The starting antibody Fv covered a patch of a Bacillales 3-ketosteroid-delta-1-dehydrogenase made up of a stretch of glycines and aromatic residues, a short strand and neighboring acidic, helical surface. All structures and binding effects described here were predicted by computer, and none was measured at the bench.

Target: MAEERRSIKNYEDTYEMTRSGKIIAKRNGNEKVKKGDPYGFKRVHLYKDGGRNLFNTFELWKETFKDADESEFRGTK

Starting design: VH: QVQLVQSGAEVKKPGSSVKVSCKASGGSIRNSAISWVRQAPGQGLEWMGGISLIFGTINYAQKFQGRVTITADESTSTAYMELSSLRSEDTAVYYCARKEGSIYPDEDRWVWGQGTMVTVSS VL: QSVLTQPPSVSGAPGQRVTISCTGGNSNDDDDDYVHWYQQLPGAAPKLLIYGNKNRDSGVPDRFSGSQSGTSASLAITGLQADDEADYYCQSLDDDLNAAFFGGGTQLTVL

A model of the two together, with the target as the first chain:
């Protein structure tokens, strides 16, 4: 069955996070492309009201899935 | 809040190696980035490399590639930096730093260890 | 590319304003790489001043401010005091090189 998804705080109309850490645009069902850093952490732009904000995906996931074990996050490489 | 405590000062001979430890007290390093930075006397700060345990990522500054090895042990919450083939120019204070992550990347901060003086002399 | 360029020195009189630039060789397609600023007083370890381009660390007075435009970042210090005499370093990432970099440092003299 499909992986659990939860709406992202302040982006409930536009984006979901999967339990494994993928970010899905609700408009078209596509996974958002993420940008890395030298330590392997990923960042993503989320769009709202004609603008954008940048988020650390692991931290956003921890807030969205507070009840999950951190080992469930499989992020993007 | 996690503190970083580094191993004590060392005096080394040229051609030997040094391994500096960096222990996170009061917290885990599993979900952190750990960075290593050095500063030779009278010189600027120099990034050596970094590691994240959760993603298995290790990267080194090009200058140190081949001489530096960065590791971490989650069970002891300790990161290590080993520098080999030491020369007098490697005399420096060596720092570790841990990234305190935030939902917003512009709020990410680095918390630093106290530094470890390594003196390389014949 | 990978080099953060700072002026080697700047000076100002007490009460004046100075700025310290940090211009990078970072990739222009990654304009979200944030700049951090450190103060290093003589004989002391570096101390974080500014993180994420503009956020002051705890206890840093608001006369220290940071800004960023394109590949250039700036630290501004107003109301200069004798105790501001120190070395200042910028730090940034380079995603293409999977590395972090410090600028060469700027020695601030208060005259």
């Amino acid at each position: 069955m499909a992986e659990e998804r939860r709406s992202i705080k302040n982006y409930e109309d536009t984006y979901e996070m999967t339990r494994s850490g993928k970010i899905i645009a609700k408009r078209n069902g596509n996974e958002k492309v993420k940008k890395g850093d030298p330590y392997g952490f990923k960042r993503v732009h989320l769009y709202k009201d004609g603008g954008r904000n940048l988020f650390n995906t692991f931290e956003l996931w921890k807030e969205t899935f507070k009840d999950a074990d951190e080992s469930e996050f499989r992020g993007t490489k | 809040q996690v503190q970083l405590v580094q191993s004590g000062a060392e005096v080394k001979k040229p051609g030997s190696s040094v391994k500096v430890s960096c222990k996170a007290s009061g917290g885990s390093i599993r979900n952190s980035a750990i960075s290593w930075v050095r500063q030779a006397p009278g010189q600027g700060l120099e990034w050596m490399g970094g590691i994240s345990l959760i993603f298995g990522t290790i990267n080194y500054a090009q200058k140190f590639q081949g001489r530096v090895t960065i590791t971490a042990d989650e069970s002891t919450s300790t990161a290590y930096m080993e520098l080999s083939s030491l020369r007098s120019e490697d005399t420096a204070v060596y720092y570790c730093a841990r990234k305190e992550g935030s939902i917003y990347p512009d709020e990410d901060r680095w918390v630093w260890g106290q530094g470890t003086m390594v003196t390389v002399s014949s | 590319q990978s080099v953060l360029t700072q002026p080697p020195s700047v000076s100002g009189a007490p009460g004046q304003r100075v700025t310290i630039s940090c211009t990078g060789g970072n990739s222009n397609d990654d304009d979200d790489d944030y700049v951090h600023w450190y103060q290093q007083l003589p004989g002391a370890a570096p101390k974080l001043l500014i993180y994420g381009n503009k956020n002051r660390d705890s206890g840093v007075p608001d006369r220290f401010s940071g800004s960023q435009s394109g590949t250039s970042a700036s630290l501004a210090i107003t109301g200069l005091q004798a105790d501001d005499e120190a070395d200042y370093y910028c730090q940034s990432l380079d995603d293409d090189l999977n590395a972090a970099f410090f600028g060469g440092g700027t020695q601030l003299t208060v005259l």

Binder residues are marked VH or VL and numbered sequentially along each chain; unmarked residues are the target's. At the start, VH A33, S35, W47, S52 and W110 surrounded Y39, while CDR-H3 lay along L54, F55 and N56. The best design at any point served as the parent.

The first trial combined VH F55→L, VL D32→E and VL Y34→K, and it ranked level with the parent. The CDR-H2 leucine kept the ring's contacts with G40, F41 and F73 and added T76, so an aromatic seemed unnecessary there. Both VL positions let go of the target, at R43 and L54.

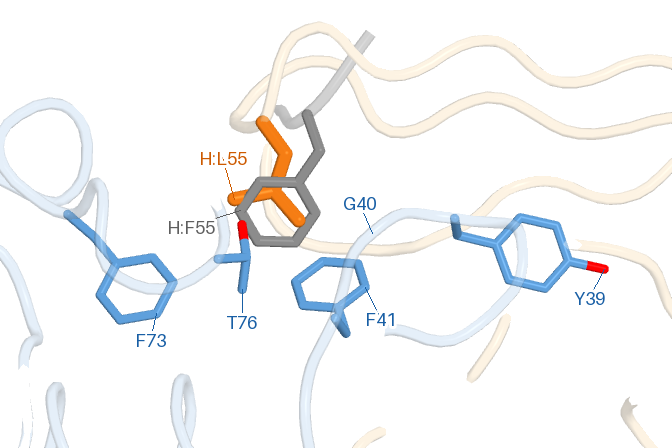
VH F55→L near G40, F41, F73 and T76, with the old side chain gray, the new one orange and target residues blue. Dashes in these pictures mark polar contacts in a single prediction; the discussion ignores those that don't recur across predictions.

VH T57→I with VL D95→E made no real difference in silico. The isoleucine stayed against Y39 and traded G40 for T76. The longer CDR-L3 acid settled against K35 and G36, but contacts with F58 and E63 were lost elsewhere.

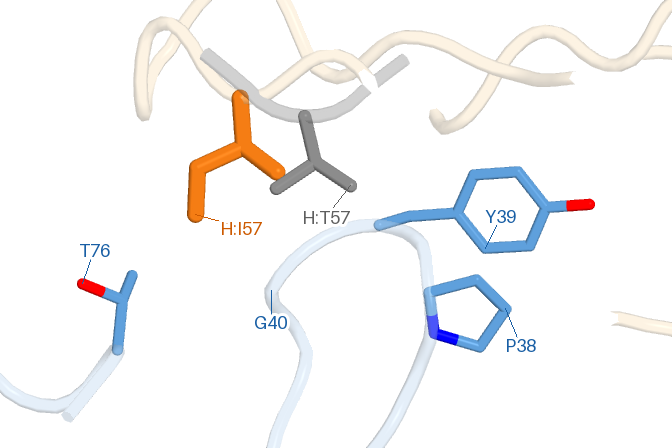
VH T57→I beside P38, Y39, G40 and T76.

VH S32→W and VH D108→L together were computed to be unfavorable. The tryptophan only grazed F41, as the serine had. Leucine could not make the aspartate's hydrogen bond to N56, and the backbone bonds from VH S102 and I103 to N56 vanished too. The aspartate may help hold CDR-H3 in register.

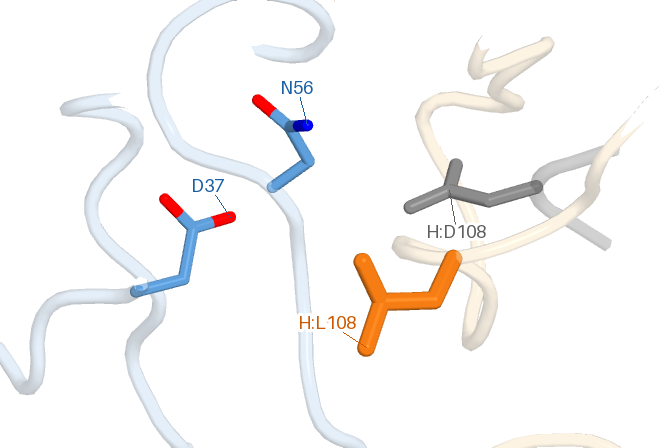
VH D108→L with D37 and N56.

With VH A33→N and VH P105→Q, the design ranked far lower. No reliable binding mode emerged. The alanine had fitted against Y39 and F41, and the proline against R43, L54, F55 and N56. Larger polar groups could have disturbed either site.

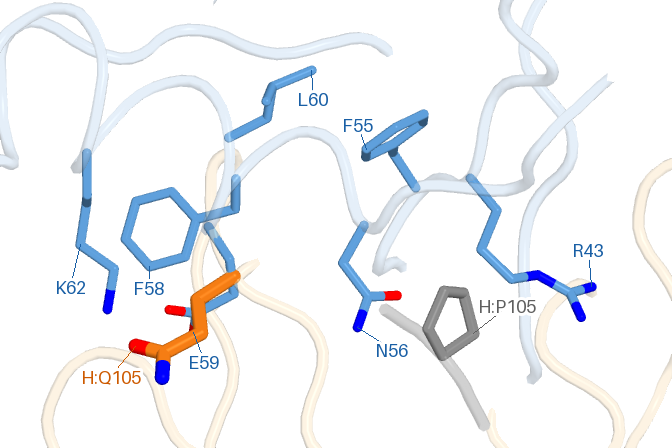
VH P105→Q, laid onto the parent's pose, near R43, F55, N56 and F58.

The next trial, VH T57→V, VH I103→V and VH Y104→R, tied with the parent in the prediction. Both valines preserved their positions' contacts. The arginine still lay on F55 and added hydrogen bonds to N53 and the L54 backbone, with no net gain for the set.

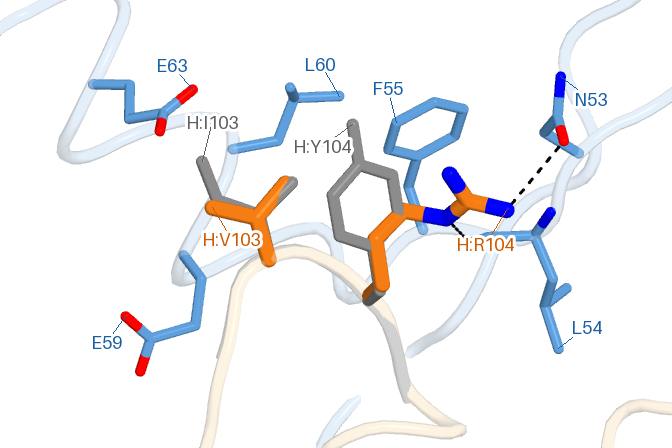
VH I103→V and Y104→R with N53, L54, F55, E59 and E63.

Pairing VH A33→N with VH Y104→I was predicted to diminish binding sharply. The binder could not be placed with confidence. A second such result with this asparagine suggested little room beside Y39 and F41, though replacing the ring on F55 may also have mattered.

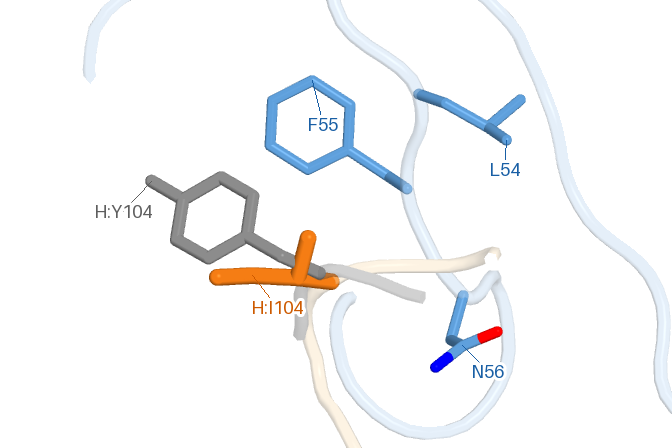
VH Y104→I, superposed on the parent's pose, beside L54, F55 and N56.

VH N31→Y, VH S35→K and VL A100→L came out far behind in the prediction. The complex had no dependable arrangement. VH N31 had touched F58 and hydrogen-bonded to E70, VH S35 had bonded to Y39, and VL A100 had brushed Y39. Enlarging two neighbors of that tyrosine plausibly crowded it.

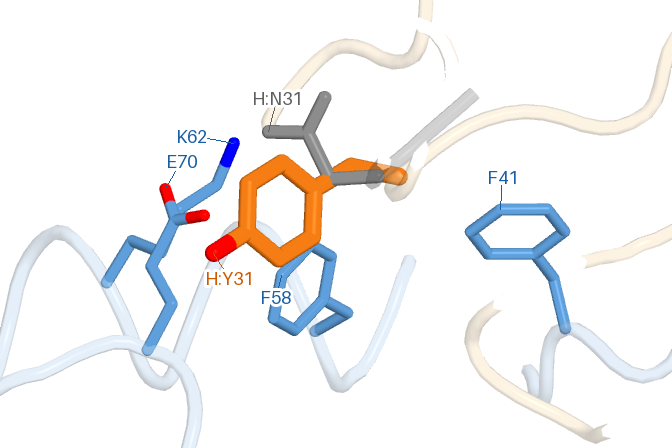
VH N31→Y, laid onto the parent's pose, near F58, K62 and E70.

A variant carrying VH G50→A, VH T57→N and VH Y104→E underperformed heavily in silico. Its placement was uncertain. The first two positions had bordered Y39, where even an added methyl might clash, and the third put an acid where a ring had met F55. Their effects could not be separated.

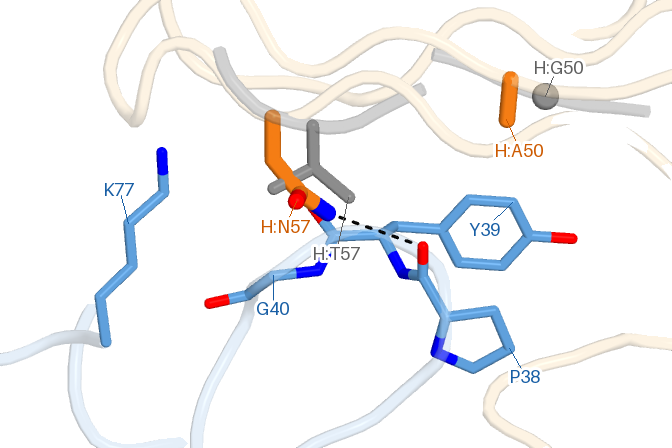
VH T57→N and G50→A near P38, Y39 and G40.

VH S35→K alongside VH D108→G ranked far below the parent. No convincing complex formed. The side chains that had hydrogen-bonded to Y39 and N56 were both gone, and a long, charged lysine probably suited the serine's niche poorly.

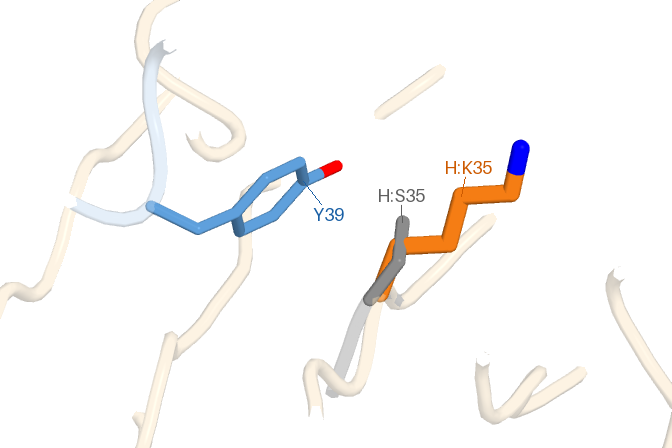
VH S35→K, placed in the parent's pose, beside Y39.

Introducing VH S52→D, VH T57→D and VH S102→Y was computed to be unfavorable. The binder docked differently: both aspartates left Y39 to form salt bridges with R43, the second also with K42. The tyrosine merely skimmed N53, and that position's backbone bond to N56 was lost. The new charge pairs apparently did not compensate.

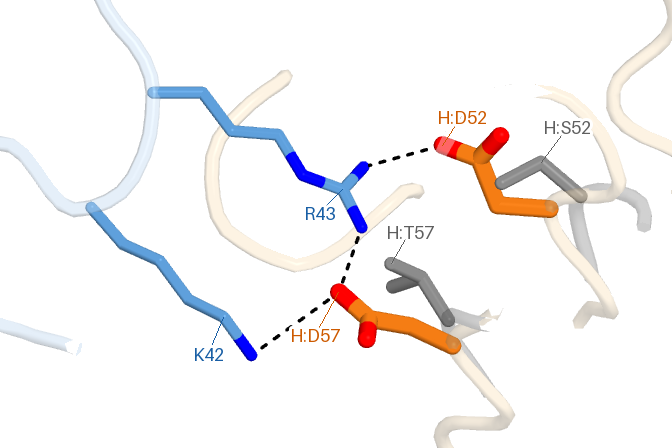
VH T57→D and S52→D with K42 and R43, the old binder laid onto the new pose.

VH A33→F, VH I103→L and VH Y104→W were predicted to weaken binding greatly. No trustworthy structure resulted. Every enlargement of VH A33 had now accompanied a steep drop, consistent with tight space, although reshaping two residues against F55 offered another explanation.

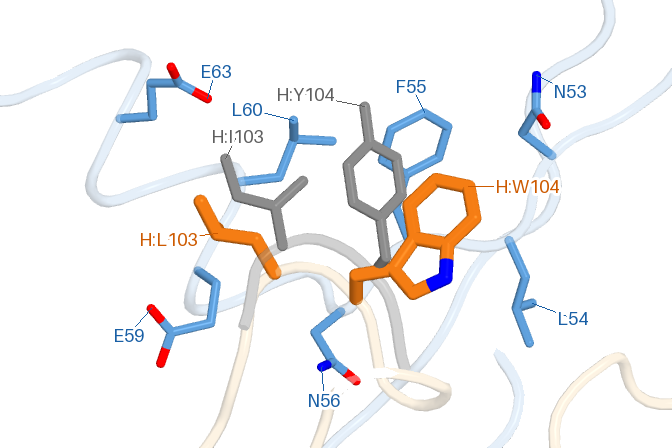
VH I103→L and Y104→W, laid onto the parent's pose, near F55, N56, E59 and E63.

VH G101→Q with VL D32→L outperformed the parent in silico. Glycine had scarcely reached E59, whereas glutamine rested against both E59 and F41, probably filling unused space beside CDR-H3. The VL position gave up its backbone bond to R43, and neighboring VL D33 gained a salt bridge with K35. Both changes entered the new parent.

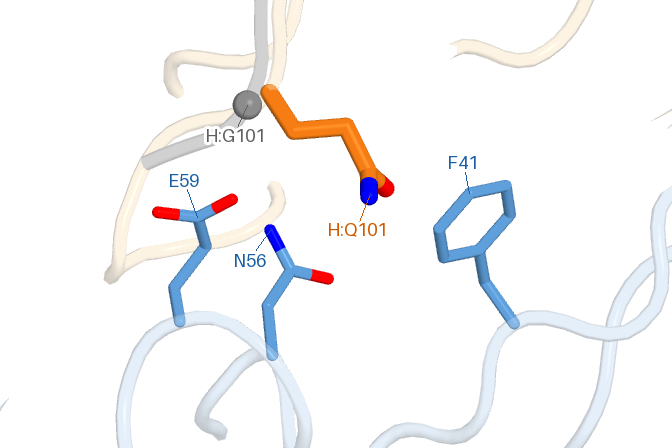
VH G101→Q with F41, N56 and E59.

On this background, VH S52→L and VH T57→G left the ranking essentially unchanged. Leucine kept the packing on Y39 and F41 but lost the hydrogen bond to the Y39 backbone. Glycine made no lasting contact, and VH S35 and W47 stopped packing against Y39, so this cluster appeared to tolerate loosening.

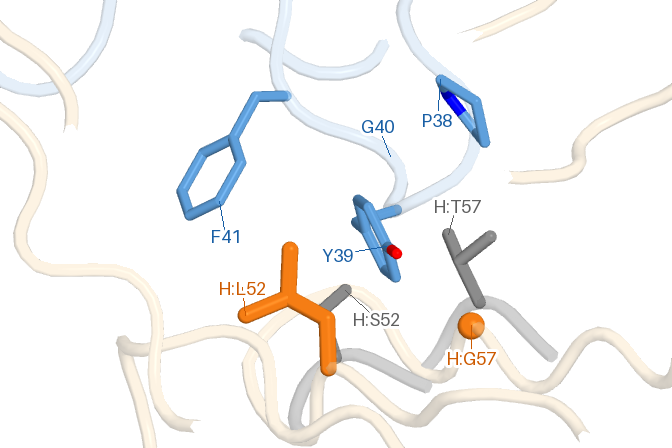
VH S52→L and T57→G beside Y39, G40 and F41.

VH I103→P plus VL D95→E came out behind in the prediction. The backbone bond to N56 survived, but the isoleucine's packing against E59 and L60 did not. The glutamate kept the aspartate's contacts and had appeared in a neutral trial, making proline the likelier cause.

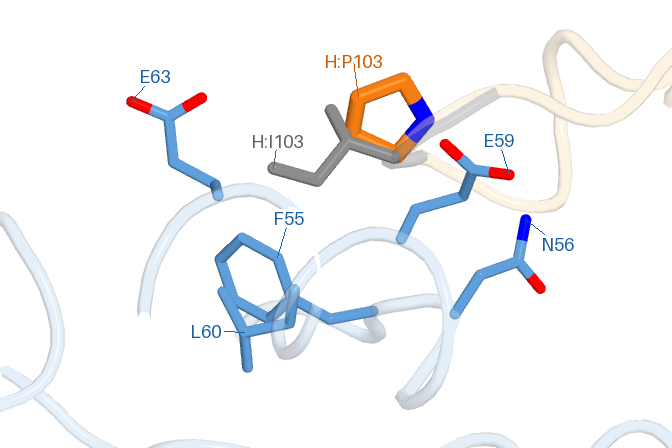
VH I103→P with N56, E59 and L60.

The combination of VH Y104→L and VL A99→L ranked much lower. The VH leucine still touched F55, and the VL leucine stayed at the fringe of P38, so the contacts did not explain the drop.

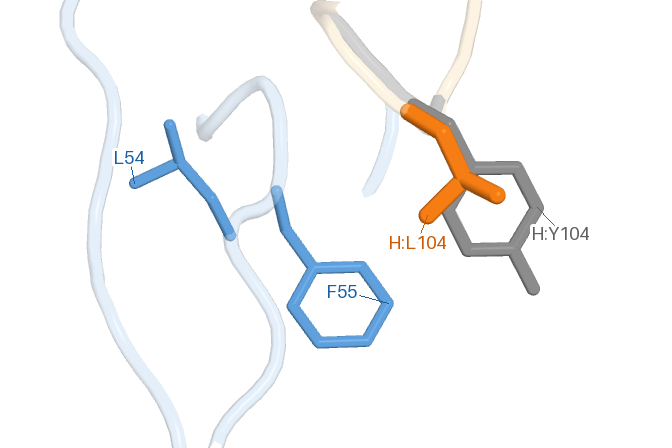
VH Y104→L beside L54 and F55.

VH F55→N, VH Q101→Y and VH W110→L were together predicted to boost binding. The binder shifted. The asparagine left G40, F41, F58 and F73 and only brushed K77, while the tyrosine kept E59 but not F41. The leucine lost Y39, as did VH A33 and S35. In exchange, VH I54 met K77 and VL D95 formed a salt bridge with K42. The gain may have come from this repositioning, and all three changes were carried forward.

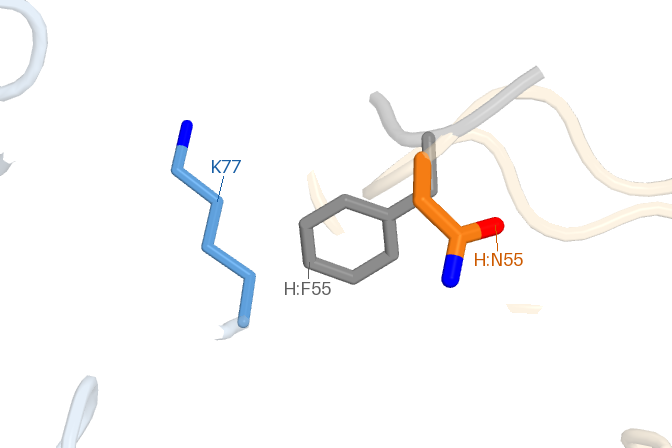
VH F55→N near K77, the old binder laid onto the new pose.

VH R30→Y with VH Y101→H underperformed that parent by a wide margin in silico. The CDR-H1 tyrosine gained a hydrogen bond to E70, which arginine had hardly reached, and histidine still lay against E59. Nothing in these contacts accounted for the loss.

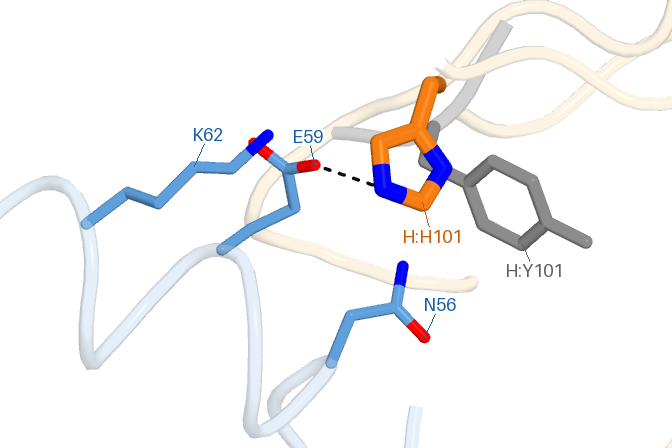
VH Y101→H with N56, E59 and K62.

The best design overall carried VH F55→N, VH G101→Y, VH W110→L and VL D32→L. It ranked far above the start, with a confidently predicted interface.

Final design: VH: QVQLVQSGAEVKKPGSSVKVSCKASGGSIRNSAISWVRQAPGQGLEWMGGISLINGTINYAQKFQGRVTITADESTSTAYMELSSLRSEDTAVYYCARKEYSIYPDEDRLVWGQGTMVTVSS VL: QSVLTQPPSVSGAPGQRVTISCTGGNSNDDDLDYVHWYQQLPGAAPKLLIYGNKNRDSGVPDRFSGSQSGTSASLAITGLQADDEADYYCQSLDDDLNAAFFGGGTQLTVL

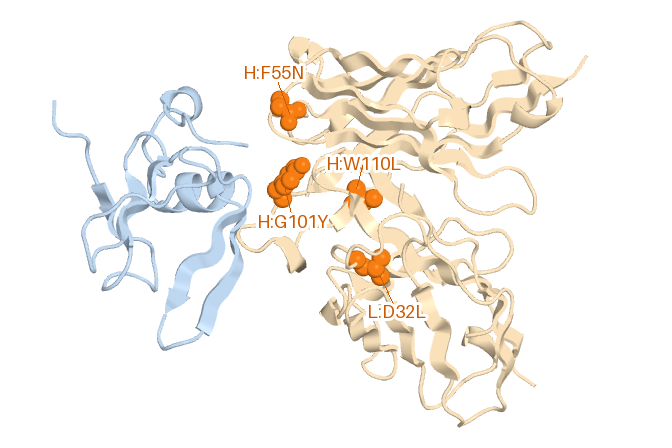
The final complex, with the target pale blue, the binder pale orange and side chains that differ from the start as orange spheres.

The predictions favored a CDR-H3 fitted to the target's F55–N56 strand and the adjacent helix. N56 took backbone hydrogen bonds from VH S102 and I103 and another bond from VH D108. Isoleucine or valine suited VH 103, against F55, E59 and E63, and VH P105 covered R43 and L54–N56. Tyrosine at VH 104 lay on F55, with arginine the only replacement seen without a loss. Designs with glutamine or tyrosine at VH 101, against E59, ranked higher. Around this core, VL D33 and D95 paired with R43 and K42, VH N31 bonded to E70, and VH I54 packed against K77.

The predictions disfavored designs that enlarged VH A33 or S35 while these faced Y39, although the Y39 contacts themselves were dispensable in the final pose. They also went against replacing VH D108 or P105, proline at VH 103, histidine at VH 101, and paired acids in CDR-H2. Each was tested only alongside other changes, so these preferences remain inferences.